Q: The target is a pyrin domain-containing protein from Percomorphaceae, with this sequence: LGSPDLVNILDDITDEEFKTFKWNLKNERFRDIEPIKVNQLSKAERCDAVDLMVQKYDMDGAVQVMESIFKKINRNDLACTSFNLFERLTFR

The starting nanobody is: QVQLVESGGGVVQPGRSLRLSCAASGSTDSIKAMGWYRQAPGKQRELVASINLVSDTTNYADSVKGRFTISRDNSKNTMYLQMNSLKPEDTAVYYCYAYVDIEDSSGNYYIEKYWGQGTQVTVSS

Co-folded model of the target and the binder:
Amino acid sequence: LGSPDLVNILDDITDEEFKTFKWNLKNERFRDIEPIKVNQLSKAERCDAVDLMVQKYDMDGAVQVMESIFKKINRNDLACTSFNLFERLTFR
Amino acid sequence: QVQLVESGGGVVQPGRSLRLSCAASGSTDSIKAMGWYRQAPGKQRELVASINLVSDTTNYADSVKGRFTISRDNSKNTMYLQMNSLKPEDTAVYYCYAYVDIEDSSGNYYIEKYWGQGTQVTVSS
């Protein structure tokens, strides 16, 4: 369980949805942590975005941010997938 | 806010059964998973059983598989742990927990963990 699992989830969204995902990510104020900077995200691919999220928020935080953003972009199916990953991390 | 109240603990002889209950109240629509941890004297708290309300799956610690069963009553937001064939090593304080989806004032979502106060289970001859 790790970064590849997060990339797999992002592989299930379109390029248009990923653009919206990144827009939400640059505006995310998870637990008052400063958001990922715009210049880091503008050219980021899915794997780059995951690396940035894990660096900024740790694995547990990255999964929670992913769930939050999927709710915001109306992908509740992937928000549920993200919650299931989060719960699996707590069993380790 | 979610509140969890455990009940059903007690003192029993080895081989007997107990049923624990965890009643959830408050903002219960946001509960995503529930389960039980236990902590024996001098030991770390350990996961016993969980039910994932999103995937409708259950999980058990190896030490309790086949003996304990987790279930719930959706209409009352009450979770149960049926504990059969109890052993002295099951002696512990049992804690109910829940994962709850919280929306903050900025519209961001968090997963928070809530705990009950615990109920003592003692298995001794």

A: All structures and outcomes discussed here are computed predictions, not measurements.

Q: Numbering each chain sequentially, the first candidate carries the binder edits N52T+Y109F. How does it fare?

A: Asn52 in CDR2 hydrogen-bonds to target Asn84 and Glu87. Tyr109 in CDR3 rests against target Ser68 and Lys71, with a backbone hydrogen bond to the serine. The candidate scores far below the start and has no reliable predicted placement. Threonine may not reach asparagine's partners, though either edit could be responsible.

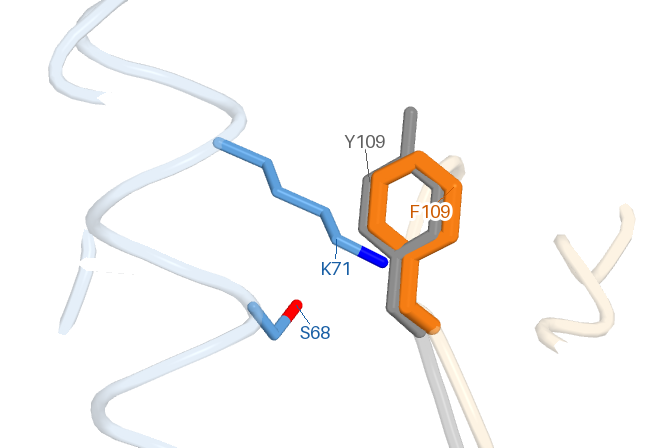
Y109F beside target Ser68 and Lys71, with the old side chain gray, the new one orange and target residues blue. These views use one predicted model apiece and draw its polar contacts as dashes; the text counts only contacts that most of the models share.

Q: What about N108Q+Y109N?

A: Binder Asn108 hydrogen-bonds to target Lys72, next to Tyr109's contacts. This pair also scores far below the start, with no dependable binding geometry. Lengthening the amide or removing the neighboring ring might unsettle this part of CDR3.

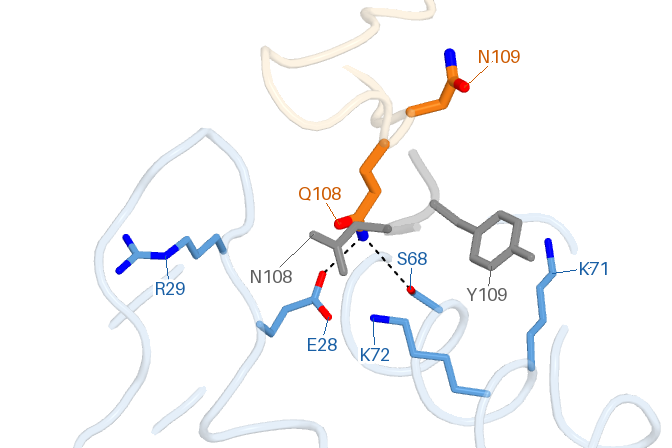
N108Q+Y109N with target Glu28, Arg29, Ser68, Lys71 and Lys72.

Q: And S50E+D101S?

A: Ser50 in CDR2 touches target Phe91. Asp101 in CDR3 forms a salt bridge with target Lys71, close to the target's like-charged Glu67. The result is far below the start, and its docking is uncertain. Plausible costs are placing a charge beside a hydrophobic ring and giving up the bridge.

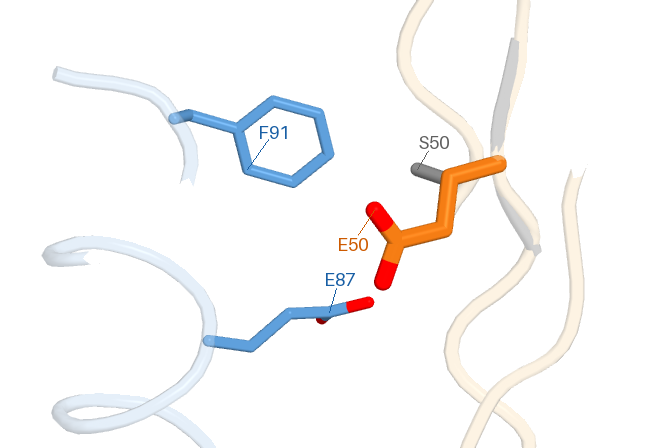
S50E overlaid on the earlier pose, with target Glu87 and Phe91.

Q: What does S50Y+D101E do at those positions?

A: It replaces the same serine beside target Phe91 and aspartate bridging to target Lys71. Again the candidate scores far below the start, without a trustworthy pose. The negative charge survives, so tyrosine's bulk or glutamate's extra length may be the trouble.

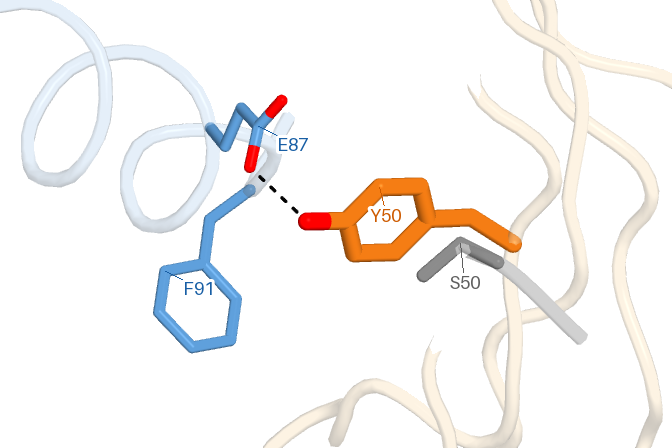
S50Y with target Glu87 and Phe91.

Q: How does D101Q+G107E compare?

A: Besides Asp101, the partner of target Lys71, this changes CDR3's Gly107, which grazes target Lys72. It lands far below the start, with its contacts unresolved. Glutamine cannot form a salt bridge, and replacing glycine may restrict the loop.

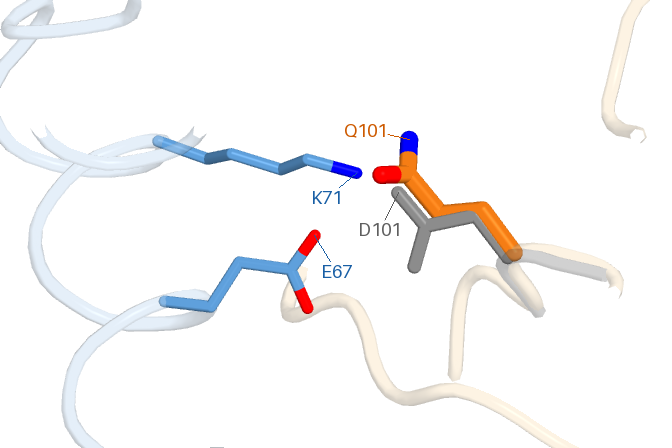
D101Q overlaid on the earlier pose, with target Glu67 and Lys71.

Q: What happens with Y97L alone?

A: Tyr97, at the base of CDR3, has no consistent contact with the target. The candidate scores far below the start and cannot be placed with confidence. The contacts do not explain this; perhaps the ring supports the loop.

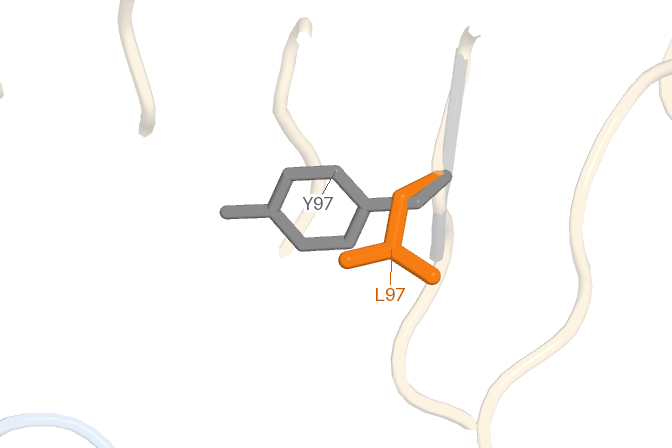
Y97L overlaid on the earlier pose, with no target residue near enough to draw.

Q: And S50Y+Y109I?

A: Binder Ser50 meets target Phe91, while binder Tyr109 lies against target Ser68 and Lys71. The pair scores far below the start, leaving no clear pose. Crowding at position 50 or losing tyrosine at 109 would each fit the earlier results, but neither edit is isolated.

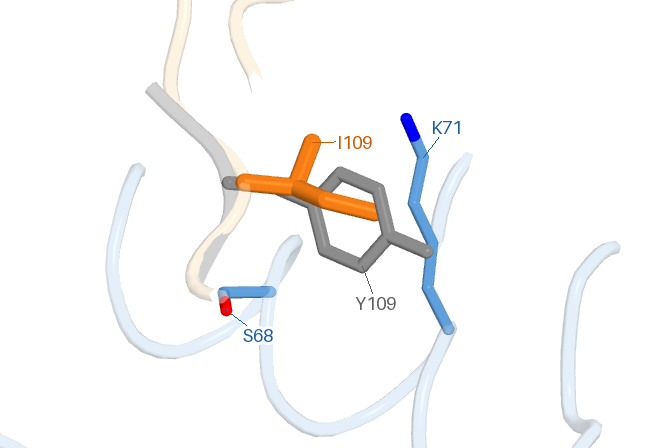
Y109I overlaid on the earlier pose, with target Ser68 and Lys71.

Q: Where does D101A+I111S come out?

A: Binder Asp101 pairs with target Lys71. Ile111 in CDR3 nestles against target Gln64, Phe83 and Phe86, with a backbone hydrogen bond to the glutamine. This candidate scores below the start, and its placement is unreliable. The smaller side chains probably sacrifice both the salt bridge and hydrophobic packing.

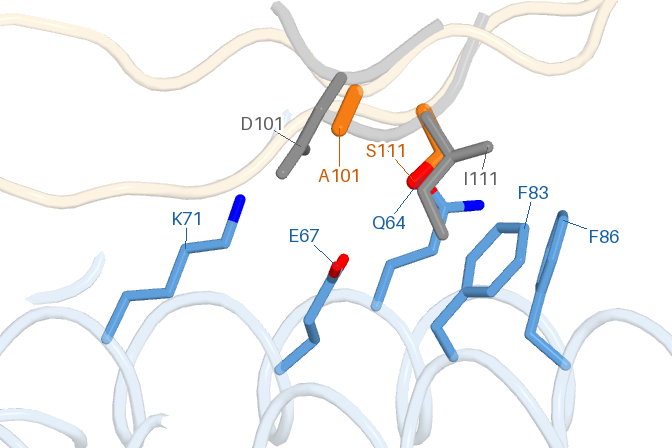
D101A+I111S overlaid on the earlier pose, with target Gln64, Glu67, Lys71, Phe83 and Phe86.

Q: What about S55R+I111Y?

A: Ser55 in CDR2 only brushes target Asn84, and binder Ile111 sits against the two target phenylalanines. The candidate falls far below the start, with no convincing docking. Tyrosine may be too large for that spot, although the arginine could also contribute.

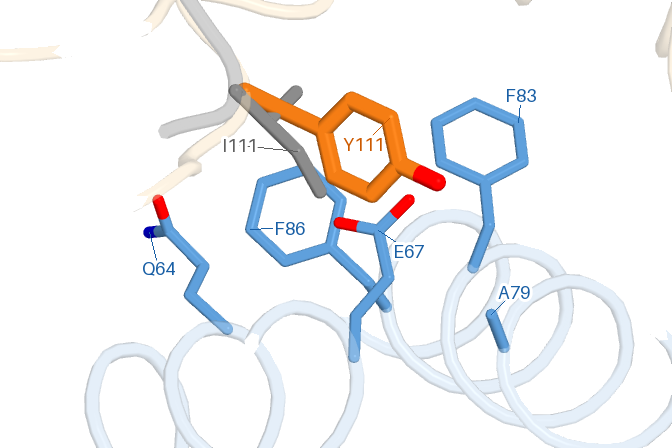
I111Y overlaid on the earlier pose, with target Gln64, Glu67, Ala79, Phe83 and Phe86.

Q: How does Y99I+K113R fare?

A: Both sit in CDR3, where Tyr99 lies against target Phe83, Phe86 and Thr90, and Lys113 makes no lasting contact. The candidate scores above the start and becomes the best design so far.

Ile99 touches target Phe83, Phe86 and Glu87. Arg113 forms a salt bridge with target Asp60 and hydrogen-bonds to target Thr90 and the backbone of Phe86, resting against both. The pose shifts: binder Tyr37 meets target Phe91 as binder Ser50 and Asn59 leave it, binder Asn52 reaches target Phe83, and binder Tyr97 hydrogen-bonds to target Glu87. Binder Asp101 also escapes the nearby charge of target Glu67. Arginine's reach and hydrogen-bond donors likely help, and the smaller isoleucine may permit the shift, but the credit cannot be divided.

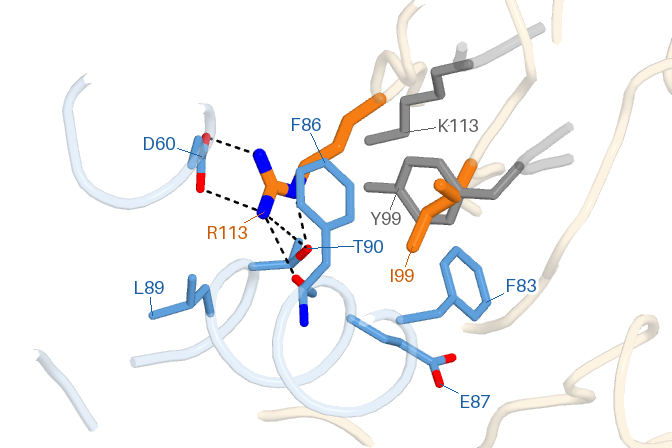
Y99I+K113R with target Asp60, Phe83, Phe86, Glu87, Leu89 and Thr90.

Q: With those edits kept, what does K32D+A33R do?

A: Both CDR1 residues touch target Phe83, and Lys32 also forms a salt bridge with target Glu67, near the target's positive Lys71. This scores far below the best design so far and yields no reliable pose. Aspartate may repel Glu67, while arginine may not fit where alanine does.

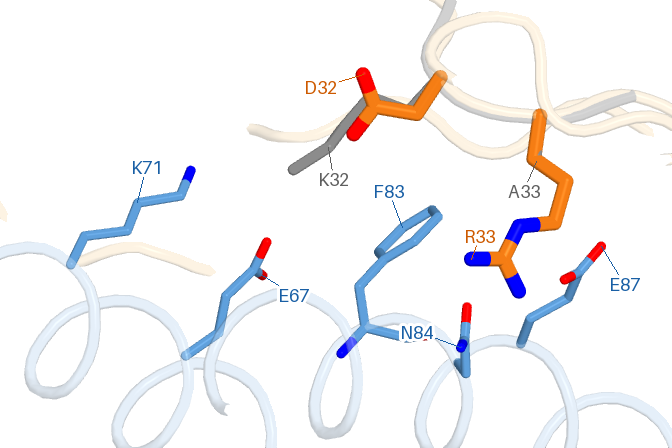
K32D+A33R overlaid on the earlier pose, with target Glu67, Lys71, Phe83, Asn84 and Glu87.

Q: And K32R by itself?

A: It replaces the same lysine beside target Glu67, Lys71 and Phe83. The candidate scores above the best design so far, so the edit carries forward. Arg32 keeps the same partners, while binder Asn52 loses its contacts with target Phe83 and Asn84. The contacts give no clear reason for the gain; arginine's flat, charged end may better suit an acid next to an aromatic ring.

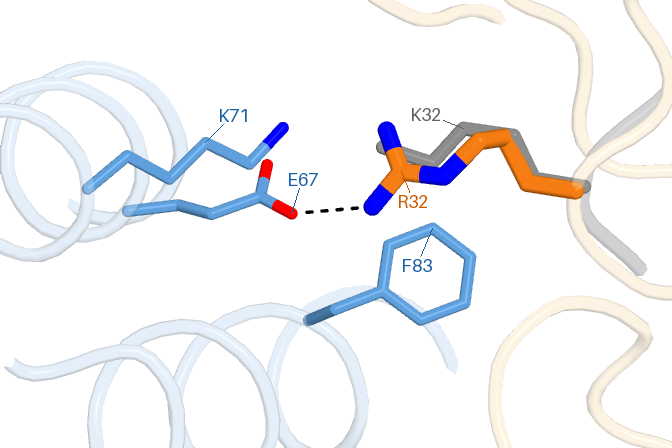
K32R with target Glu67, Lys71 and Phe83.

Q: What comes of G107D?

A: Binder Gly107 has no regular target partner in this pose. The candidate scores about level with the best design so far and is not kept. Aspartate finds no partner either, which probably explains the lack of effect.

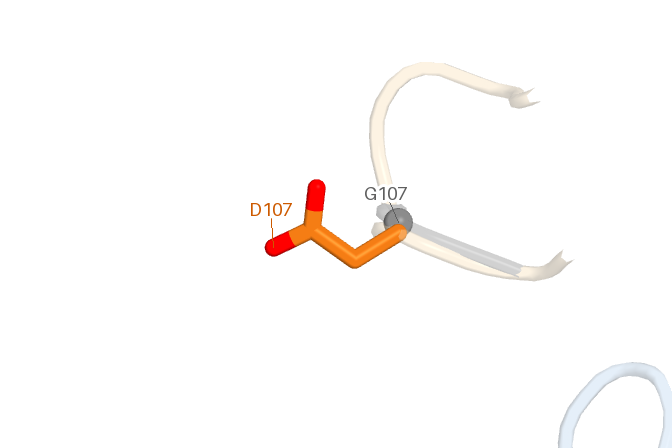
G107D, with no target residue near enough to draw.

Q: How about E103L+I111L?

A: In CDR3, Glu103 makes no persistent contact, while Ile111 still meets target Gln64, Phe83 and Phe86. Scoring above the best design so far, this candidate takes its place. Leu111 preserves those contacts and the backbone hydrogen bond, and Leu103 remains unengaged. Binder Ser106 gains a hydrogen bond to target Asp32, as binder Asn108 lets go of target Arg31 and Asp32. Leucine may fit the aromatic patch better, or the loop may settle differently; the two edits cannot be separated.

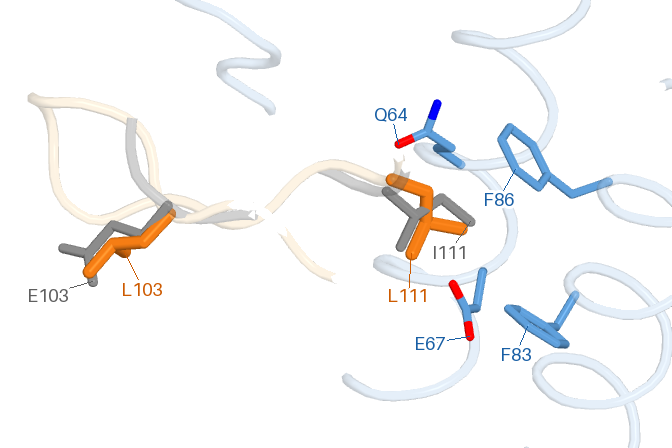
E103L+I111L with target Gln64, Glu67, Phe83 and Phe86.

Q: What does M34T+Y97L do on that design?

A: Met34 in CDR1 has no stable target contact, while binder Tyr97 hydrogen-bonds to target Glu87 and leans on target Phe91. The pair scores below the best design so far and is dropped. Thr34 skims Phe91, and Leu97 touches target Thr90 and Phe91, but its side chain cannot hydrogen-bond. That loss may matter, though Y97L also scores poorly on the starting design, which lacks the bond, suggesting a structural role too.

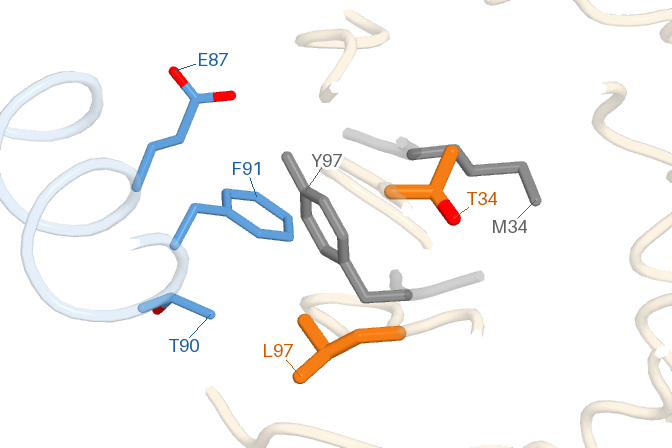
M34T+Y97L with target Glu87, Thr90 and Phe91.

Q: And S105D?

A: Ser105 in CDR3 does not consistently touch the target. The candidate scores about the same as the best design so far, which stays. Aspartate is equally unengaged, so its charge probably matters little here.

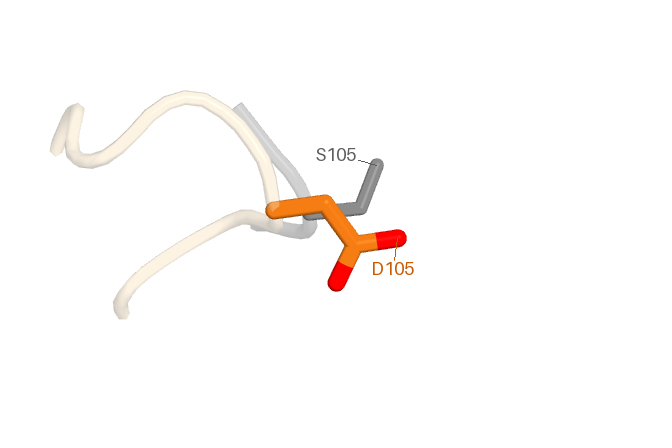
S105D, with no target residue near enough to draw.

Q: Which design is best overall?

A: The one carrying K32R+Y99I+E103L+I111L+K113R, which scores far above the start and has a confidently predicted interface: QVQLVESGGGVVQPGRSLRLSCAASGSTDSIRAMGWYRQAPGKQRELVASINLVSDTTNYADSVKGRFTISRDNSKNTMYLQMNSLKPEDTAVYYCYAIVDILDSSGNYYLERYWGQGTQVTVSS

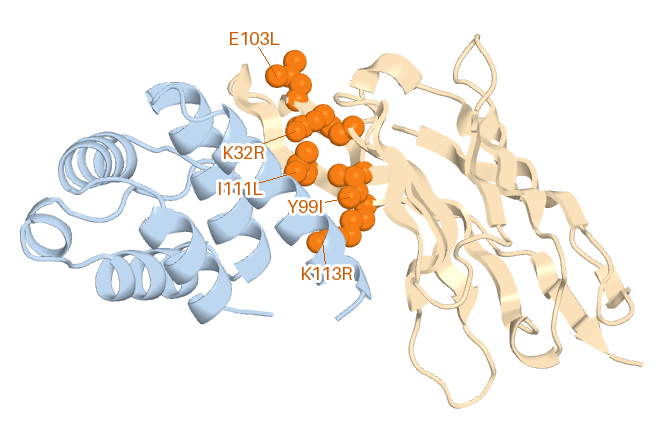
The final complex, with the target pale blue, the binder pale orange and side chains that differ from the start as orange spheres.

Q: What does this target want from a binder?

A: The predictions favor nonpolar cover for the phenylalanines on its helical surface. Binder Ile99 and Leu111 supply medium-sized aliphatic side chains against target Phe83 and Phe86, with the binder's small Ala33 beside Phe83. Binder Tyr97 and framework Tyr37 and Leu47 cover target Phe91.

Around that patch, they favor arginines at binder positions 32 and 113, facing target Glu67 and Asp60. Hydrogen bonds link binder Ser50 and Tyr97 to target Glu87, binder Ser106 to target Asp32, and framework Arg45 to the backbone of target Thr90. Binder Tyr110 rests against target Phe30 and Arg31.

The predictions disfavor leucine at binder position 97. With less certainty, since the edits come in pairs, they also disfavor an acid at 32, arginine at 33, glutamate or tyrosine at 50, serine or tyrosine at 111, and replacing Asp101 or Tyr109. Adding aspartate at the unengaged positions 105 or 107 brings no predicted benefit.